# Mutating a minibinder against 8-oxo-dGTP diphosphatase

A phenylalanine on a β-strand, flanked by two arginines, marks this site on the 8-oxo-dGTP diphosphatase of Desulfuromonas thiophila. A helical minibinder of 73 residues faces it with its second and third helices.

Target sequence: MREPLAQTTVRPARQVSAAILLRDNQLLLARRLPRQGLGGYWELPGGKCETGETPAACLRRELAEELCISARIGACFSRTFHRYPRGLICTHSLFVASYHGQLLLREHDQLAWVAIPRLLDYRLTAANVPIVQRLQAWWRQSG

Starting binder: MSLKEKILEILKKKKETKSMDFNEEEMSLLEQLAQELSDKSFKIFDKFQMAIIEKKKKEFFESLEKLFEELKK

Every structure and every effect on binding described here comes from computation, not from measurement.

Each step mutates the reference, meaning the best design so far. Mutated residues always belong to the binder, and the partners they touch belong to the target, including the central Phe81 and its neighbours Arg79 and Arg83.

## Step 1: Q35N, D46L and K55V

Gln35 in helix 2 rests on Val10 and Pro12, Asp46 in helix 3 grazes Phe81, and the loop residue Lys55 lies near the similarly charged Arg134. The variant scores below the starting design and has no reliable pose. Shortening Gln35 may cost more than relieving the repulsion gains, but the effects cannot be separated.

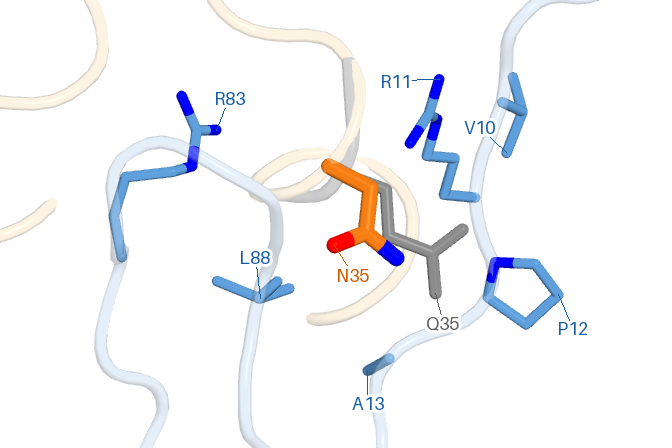
Q35N overlaid on the reference pose near target Val10 and Pro12, with the old side chain gray, the new one orange and target residues blue. The close-ups each come from a single predicted structure, whose polar contacts are dashed; the description keeps to bonds found in a majority of the models.

## Step 2: M50Q

Met50 in helix 3 lies against Pro130. Glutamine comes out ahead in the prediction and enters the reference. Its amide hydrogen-bonds to Gln133, suggesting that a polar tip suits this spot. Elsewhere, binder Gln35 gains a hydrogen bond to the Ala13 backbone.

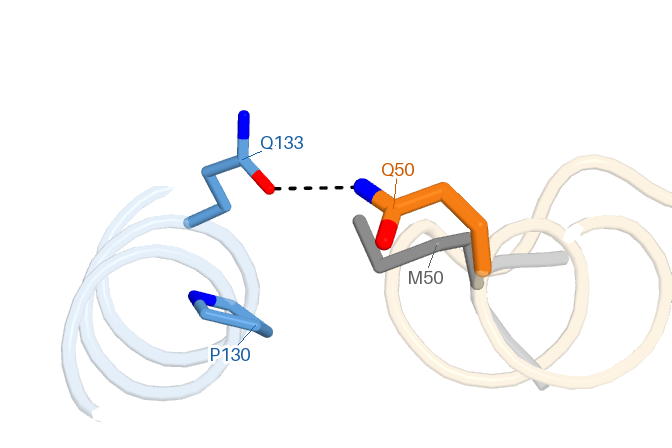
M50Q beside target Pro130 and Gln133.

## Step 3: Q49K

Gln49 in helix 3 touches Phe81 and hydrogen-bonds to its backbone. Lysine scores far below the reference, and the binder's placement becomes uncertain. An amide can both donate and accept hydrogen bonds, which probably suits the strand backbone. Lysine only donates, and brings positive charge to an arginine-rich surface.

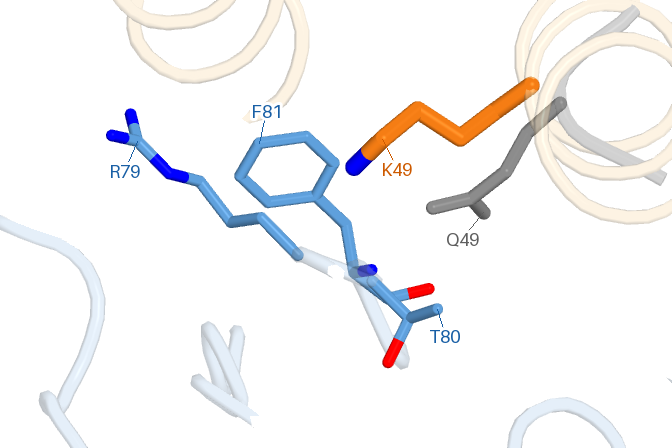
Q49K on the reference pose, with target Arg79, Thr80 and Phe81.

## Step 4: E31W and F42W

Glu31 in helix 2 hydrogen-bonds to Gln15, forms a salt bridge with Arg79 and touches Phe81 and Cys90. Phe42 in helix 3 leans on Arg83 and Leu88. The pair scores above the reference, and both are kept.

Trp31 spreads across Ala13, Phe81, Leu88, Ile89 and Cys90, while Trp42 reaches Phe81, Arg83 and Leu88. Binder Asp39 gains a salt bridge with Arg11, and Gln35 loses its Pro12 contact and Ala13 hydrogen bond. Burying more nonpolar surface likely outweighs the lost polar bonds, though neither tryptophan can be credited alone.

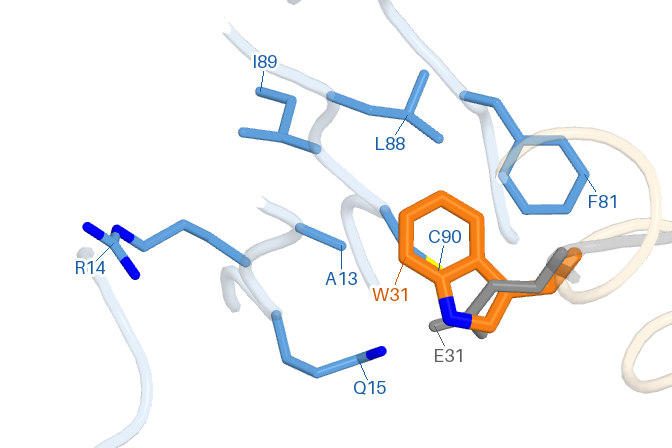
E31W among target Ala13, Gln15, Phe81, Leu88, Ile89 and Cys90.

## Step 5: S28N, S38D and E54Q

Ser28 in helix 2, Ser38 in a loop and Glu54 in helix 3 only brush Arg79, Arg83 and Gln133, respectively. In the prediction this variant comes out ahead, so it becomes the reference.

Asn28 hydrogen-bonds to Arg79, and Gln54 bonds to the Pro130 backbone while resting on Arg134. Asp38 remains marginal. Binder Glu24 loses its salt bridge with Arg79, and Gln50 trades its Gln133 bond for contact with Pro130. The new amide hydrogen bonds plausibly repay those losses.

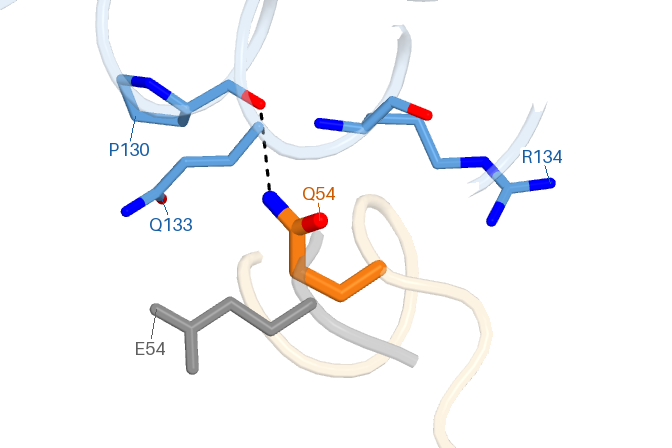
E54Q beside target Pro130, Gln133 and Arg134.

## Step 6: W42E and Q49A

Trp42 covers Phe81, His82, Arg83 and Leu88, and Gln49 holds the Phe81 backbone. The result scores far below the reference, without a dependable pose. Losing both a broad ring and a backbone hydrogen bond is the likely cause.

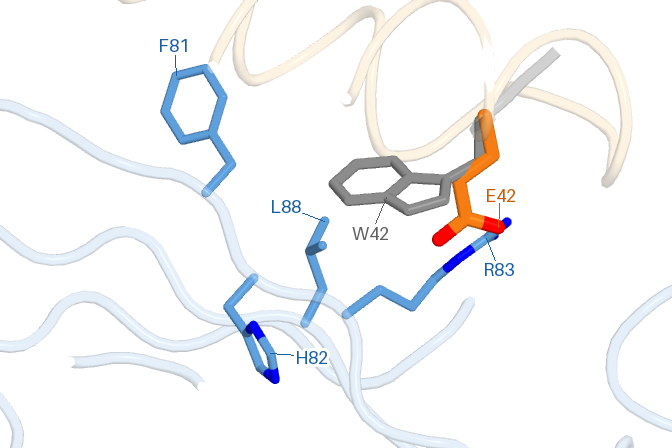
W42E on the reference pose, facing target Phe81, His82, Arg83 and Leu88.

## Step 7: E24Q, L37M and F45L

Glu24 in helix 2 skims Arg79, the loop residue Leu37 bonds through its backbone to Arg83, and Phe45 in helix 3 meets Phe81. The trio comes out far behind in the prediction, leaving its contacts unresolved. Methionine could keep the backbone bond, so suspicion falls more on the lost aromatic ring, although that change is not isolated.

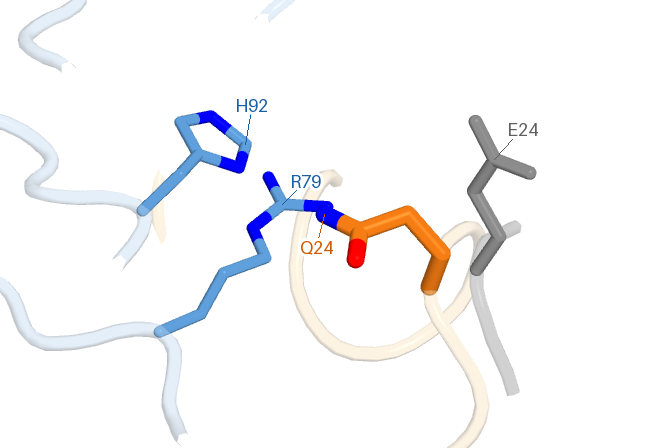
E24Q on the reference pose, near target Arg79 and His92.

## Step 8: W31D, Q49L and I53Q

Trp31 covers the nonpolar patch around Leu88, Gln49 bonds to Phe81, and Ile53 in helix 3 sits against Thr80 and Arg134. This combination scores far below the reference and cannot be placed reliably. Each mutation could hurt: aspartate puts charge on a greasy patch, leucine's side chain cannot hydrogen-bond, and glutamine makes a nonpolar contact polar.

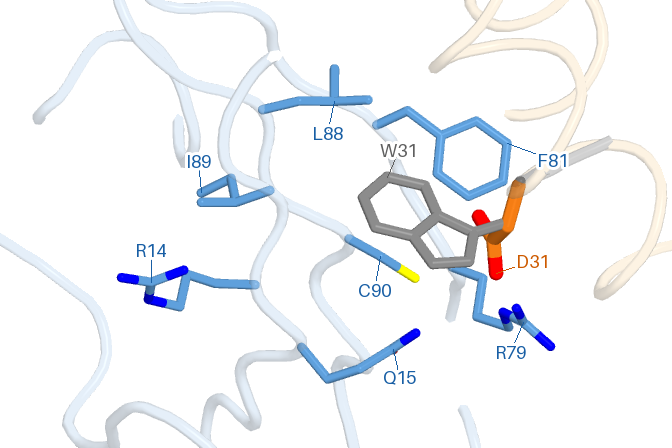
W31D on the reference pose, with target Phe81, Leu88, Ile89 and Cys90.

## Step 9: F45Y and Q54W

Phe45 contacts Phe81, while Gln54 engages the Pro130 backbone and Arg134. The prediction puts the variant far behind, with no clear pose. Tyrosine's hydroxyl may be hard to bury, or tryptophan may be too bulky to reproduce the glutamine's bond.

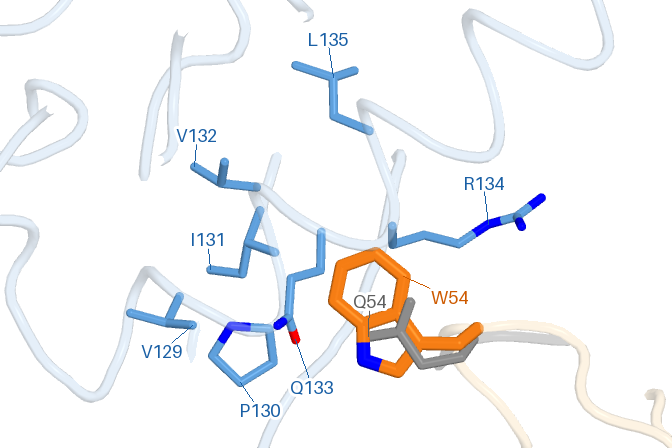
Q54W on the reference pose, beside target Pro130, Gln133 and Arg134.

## Step 10: S63T

Ser63 in helix 4 has no lasting contact with the target. Threonine scores far below the reference, and no trustworthy pose emerges. Interface contacts do not explain this result.

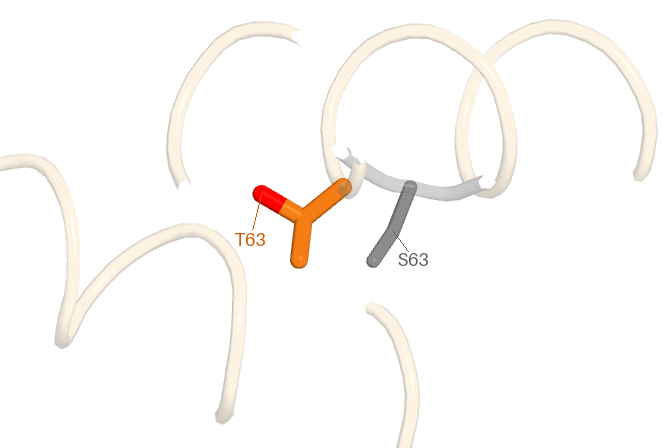
S63T, with no target residue close enough to draw.

## Step 11: D39P

Asp39 in helix 3 forms salt bridges with Arg11 and Arg83. Proline comes out far behind in the prediction, and the docking becomes uncertain. Removing the charge that pairs with both arginines is the probable cost, perhaps compounded by proline's rigid backbone.

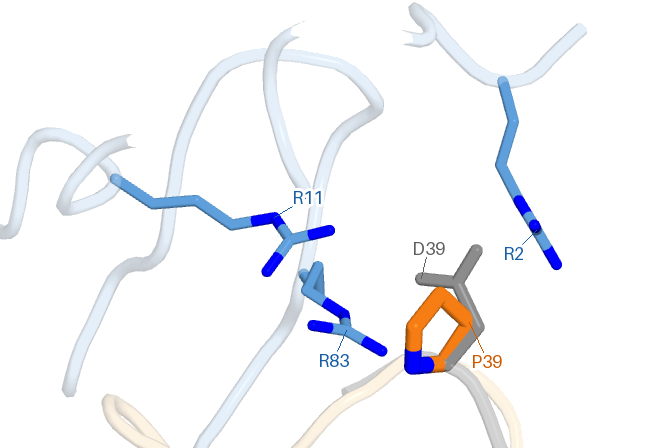
D39P on the reference pose, with target Arg2, Arg11 and Arg83.

## Step 12: N28L, L30R and Q54M

Asn28 bonds to Arg79, Leu30 in helix 2 touches Phe81, and Gln54 bonds to the Pro130 backbone. Together the mutations score far below the reference and yield no settled pose. They remove two hydrogen-bonding amides and put charge near the central ring, any of which could be responsible.

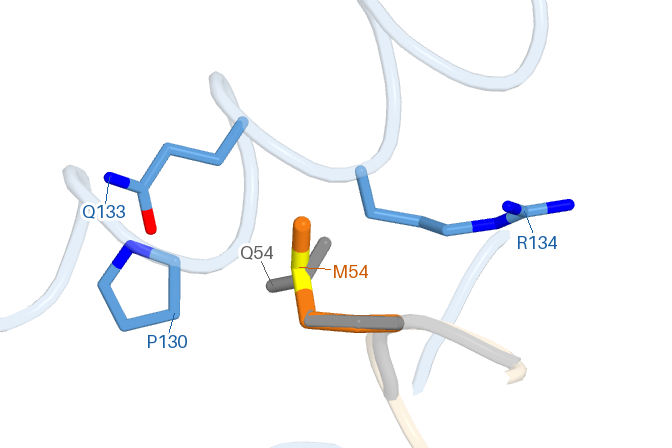
Q54M on the reference pose, near target Pro130, Gln133 and Arg134.

## Step 13: L8K, I52S and K57P

Leu8, Ile52 and Lys57, in helices 1, 3 and 4, make no persistent target contacts. The variant scores above the reference, and all three mutations carry forward. The new residues make no such contacts either, so the interface offers no direct explanation. An effect on the binder's own fold is possible.

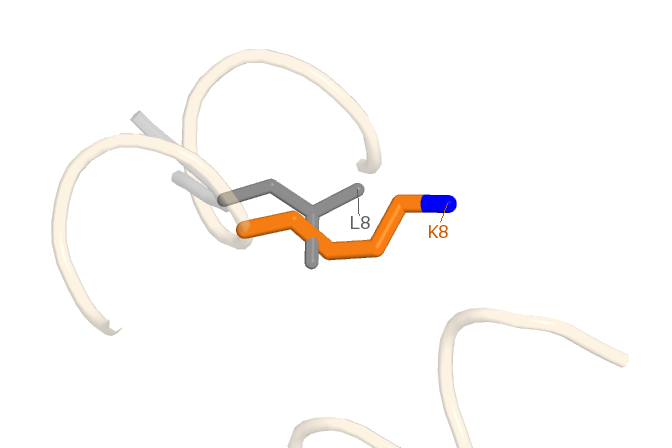
L8K, with no target residue within drawing range.

## Step 14: D46G, I53E and Q54N

Along helix 3, Asp46 grazes Phe81, Ile53 meets Thr80 and Arg134, and Gln54 bonds to the Pro130 backbone. This set comes out far behind in the prediction, with uncertain placement. Glycine may loosen the helix, glutamate may spoil nonpolar packing, and asparagine may be too short to reach Pro130.

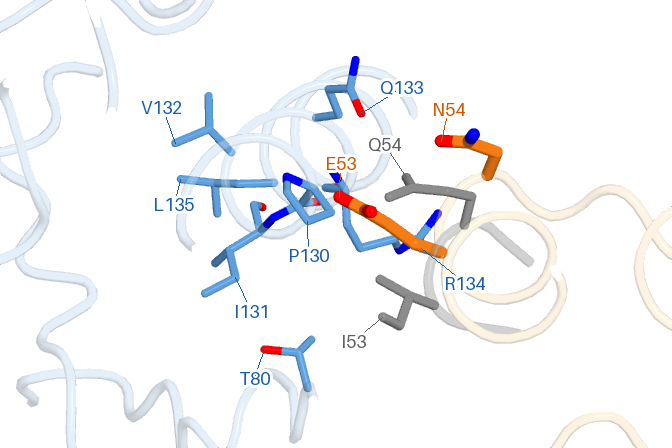
I53E and Q54N on the reference pose, with target Thr80, Pro130 and Arg134.

## Step 15: E24F, M27R and L30K

In helix 2, Glu24 lightly touches Arg79, Met27 lies across Arg79 and Phe81, and Leu30 adjoins Phe81. The design scores far below the reference and lacks a credible pose. The added positive charges probably repel Arg79 and make poor neighbours for Phe81.

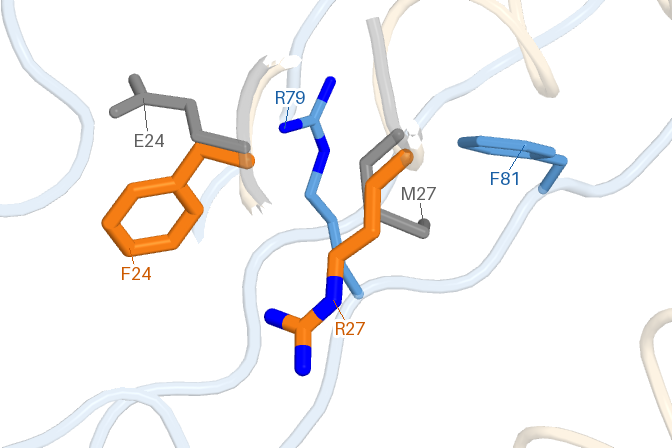
M27R and E24F on the reference pose, by target Arg79 and Phe81.

## Step 16: W31Y and Q49F

Trp31 spans Ala13, Phe81 and Leu88 through Cys90, and Gln49 bonds to the Phe81 backbone. The pair comes out far behind in the prediction, with no contacts reliably modelled. Tyrosine offers less surface, and phenylalanine, like every replacement tried at position 49, lacks the amide that seems to matter there.

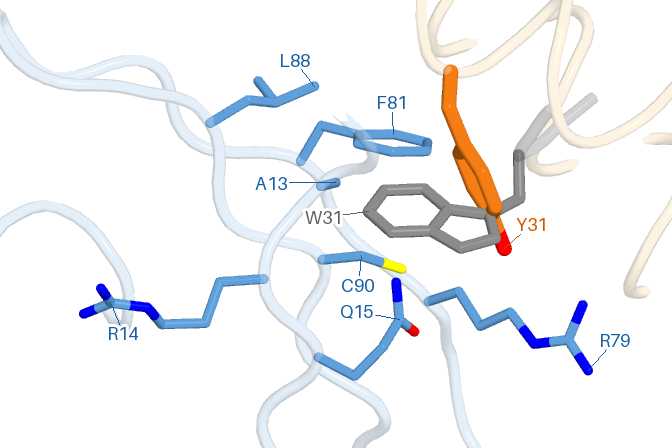
W31Y with target Ala13, Phe81, Leu88 and Cys90.

## The best design: L8K, S28N, E31W, S38D, F42W, M50Q, I52S, E54Q and K57P

The reference from step 13 is the best overall. It scores far above the starting design, and its interface is predicted with confidence.

Final binder: MSLKEKIKEILKKKKETKSMDFNEEEMNLLWQLAQELDDKSWKIFDKFQQASIQKKPKEFFESLEKLFEELKK

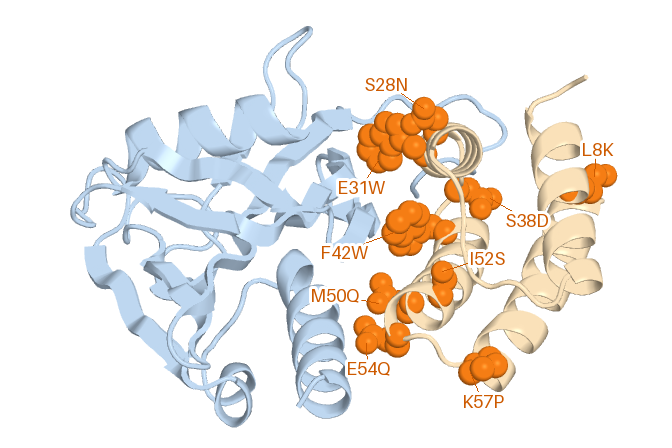
The whole final complex, with the target pale blue, the binder pale orange and side chains that differ from the start as orange spheres.

The predictions favor a nonpolar collar around the target's Phe81, built from binder Met27, Leu30 and Phe45, with tryptophans at 31 and 42 extending onto Leu88. Binder Ile53 adds nonpolar contact with Thr80 and Arg134.

Around that collar they favor amides: binder Gln49 for the Phe81 backbone, Asn28 for Arg79 and Gln54 for the Pro130 backbone. An acid at 39 pairs with Arg11 and Arg83, while the binder backbone at 34 and 37 also holds Arg83. Gln49, Asp39 and the glutamine at 50 have support from single mutations; the other preferences rest on grouped changes and modelled contacts.

The predictions disfavor new positive charge near the target's Arg79 and Phe81, smaller or charged replacements in the collar, and loss of the hydrogen-bonding amides. Even a mild change away from the interface, such as S63T, can sharply reduce predicted binding.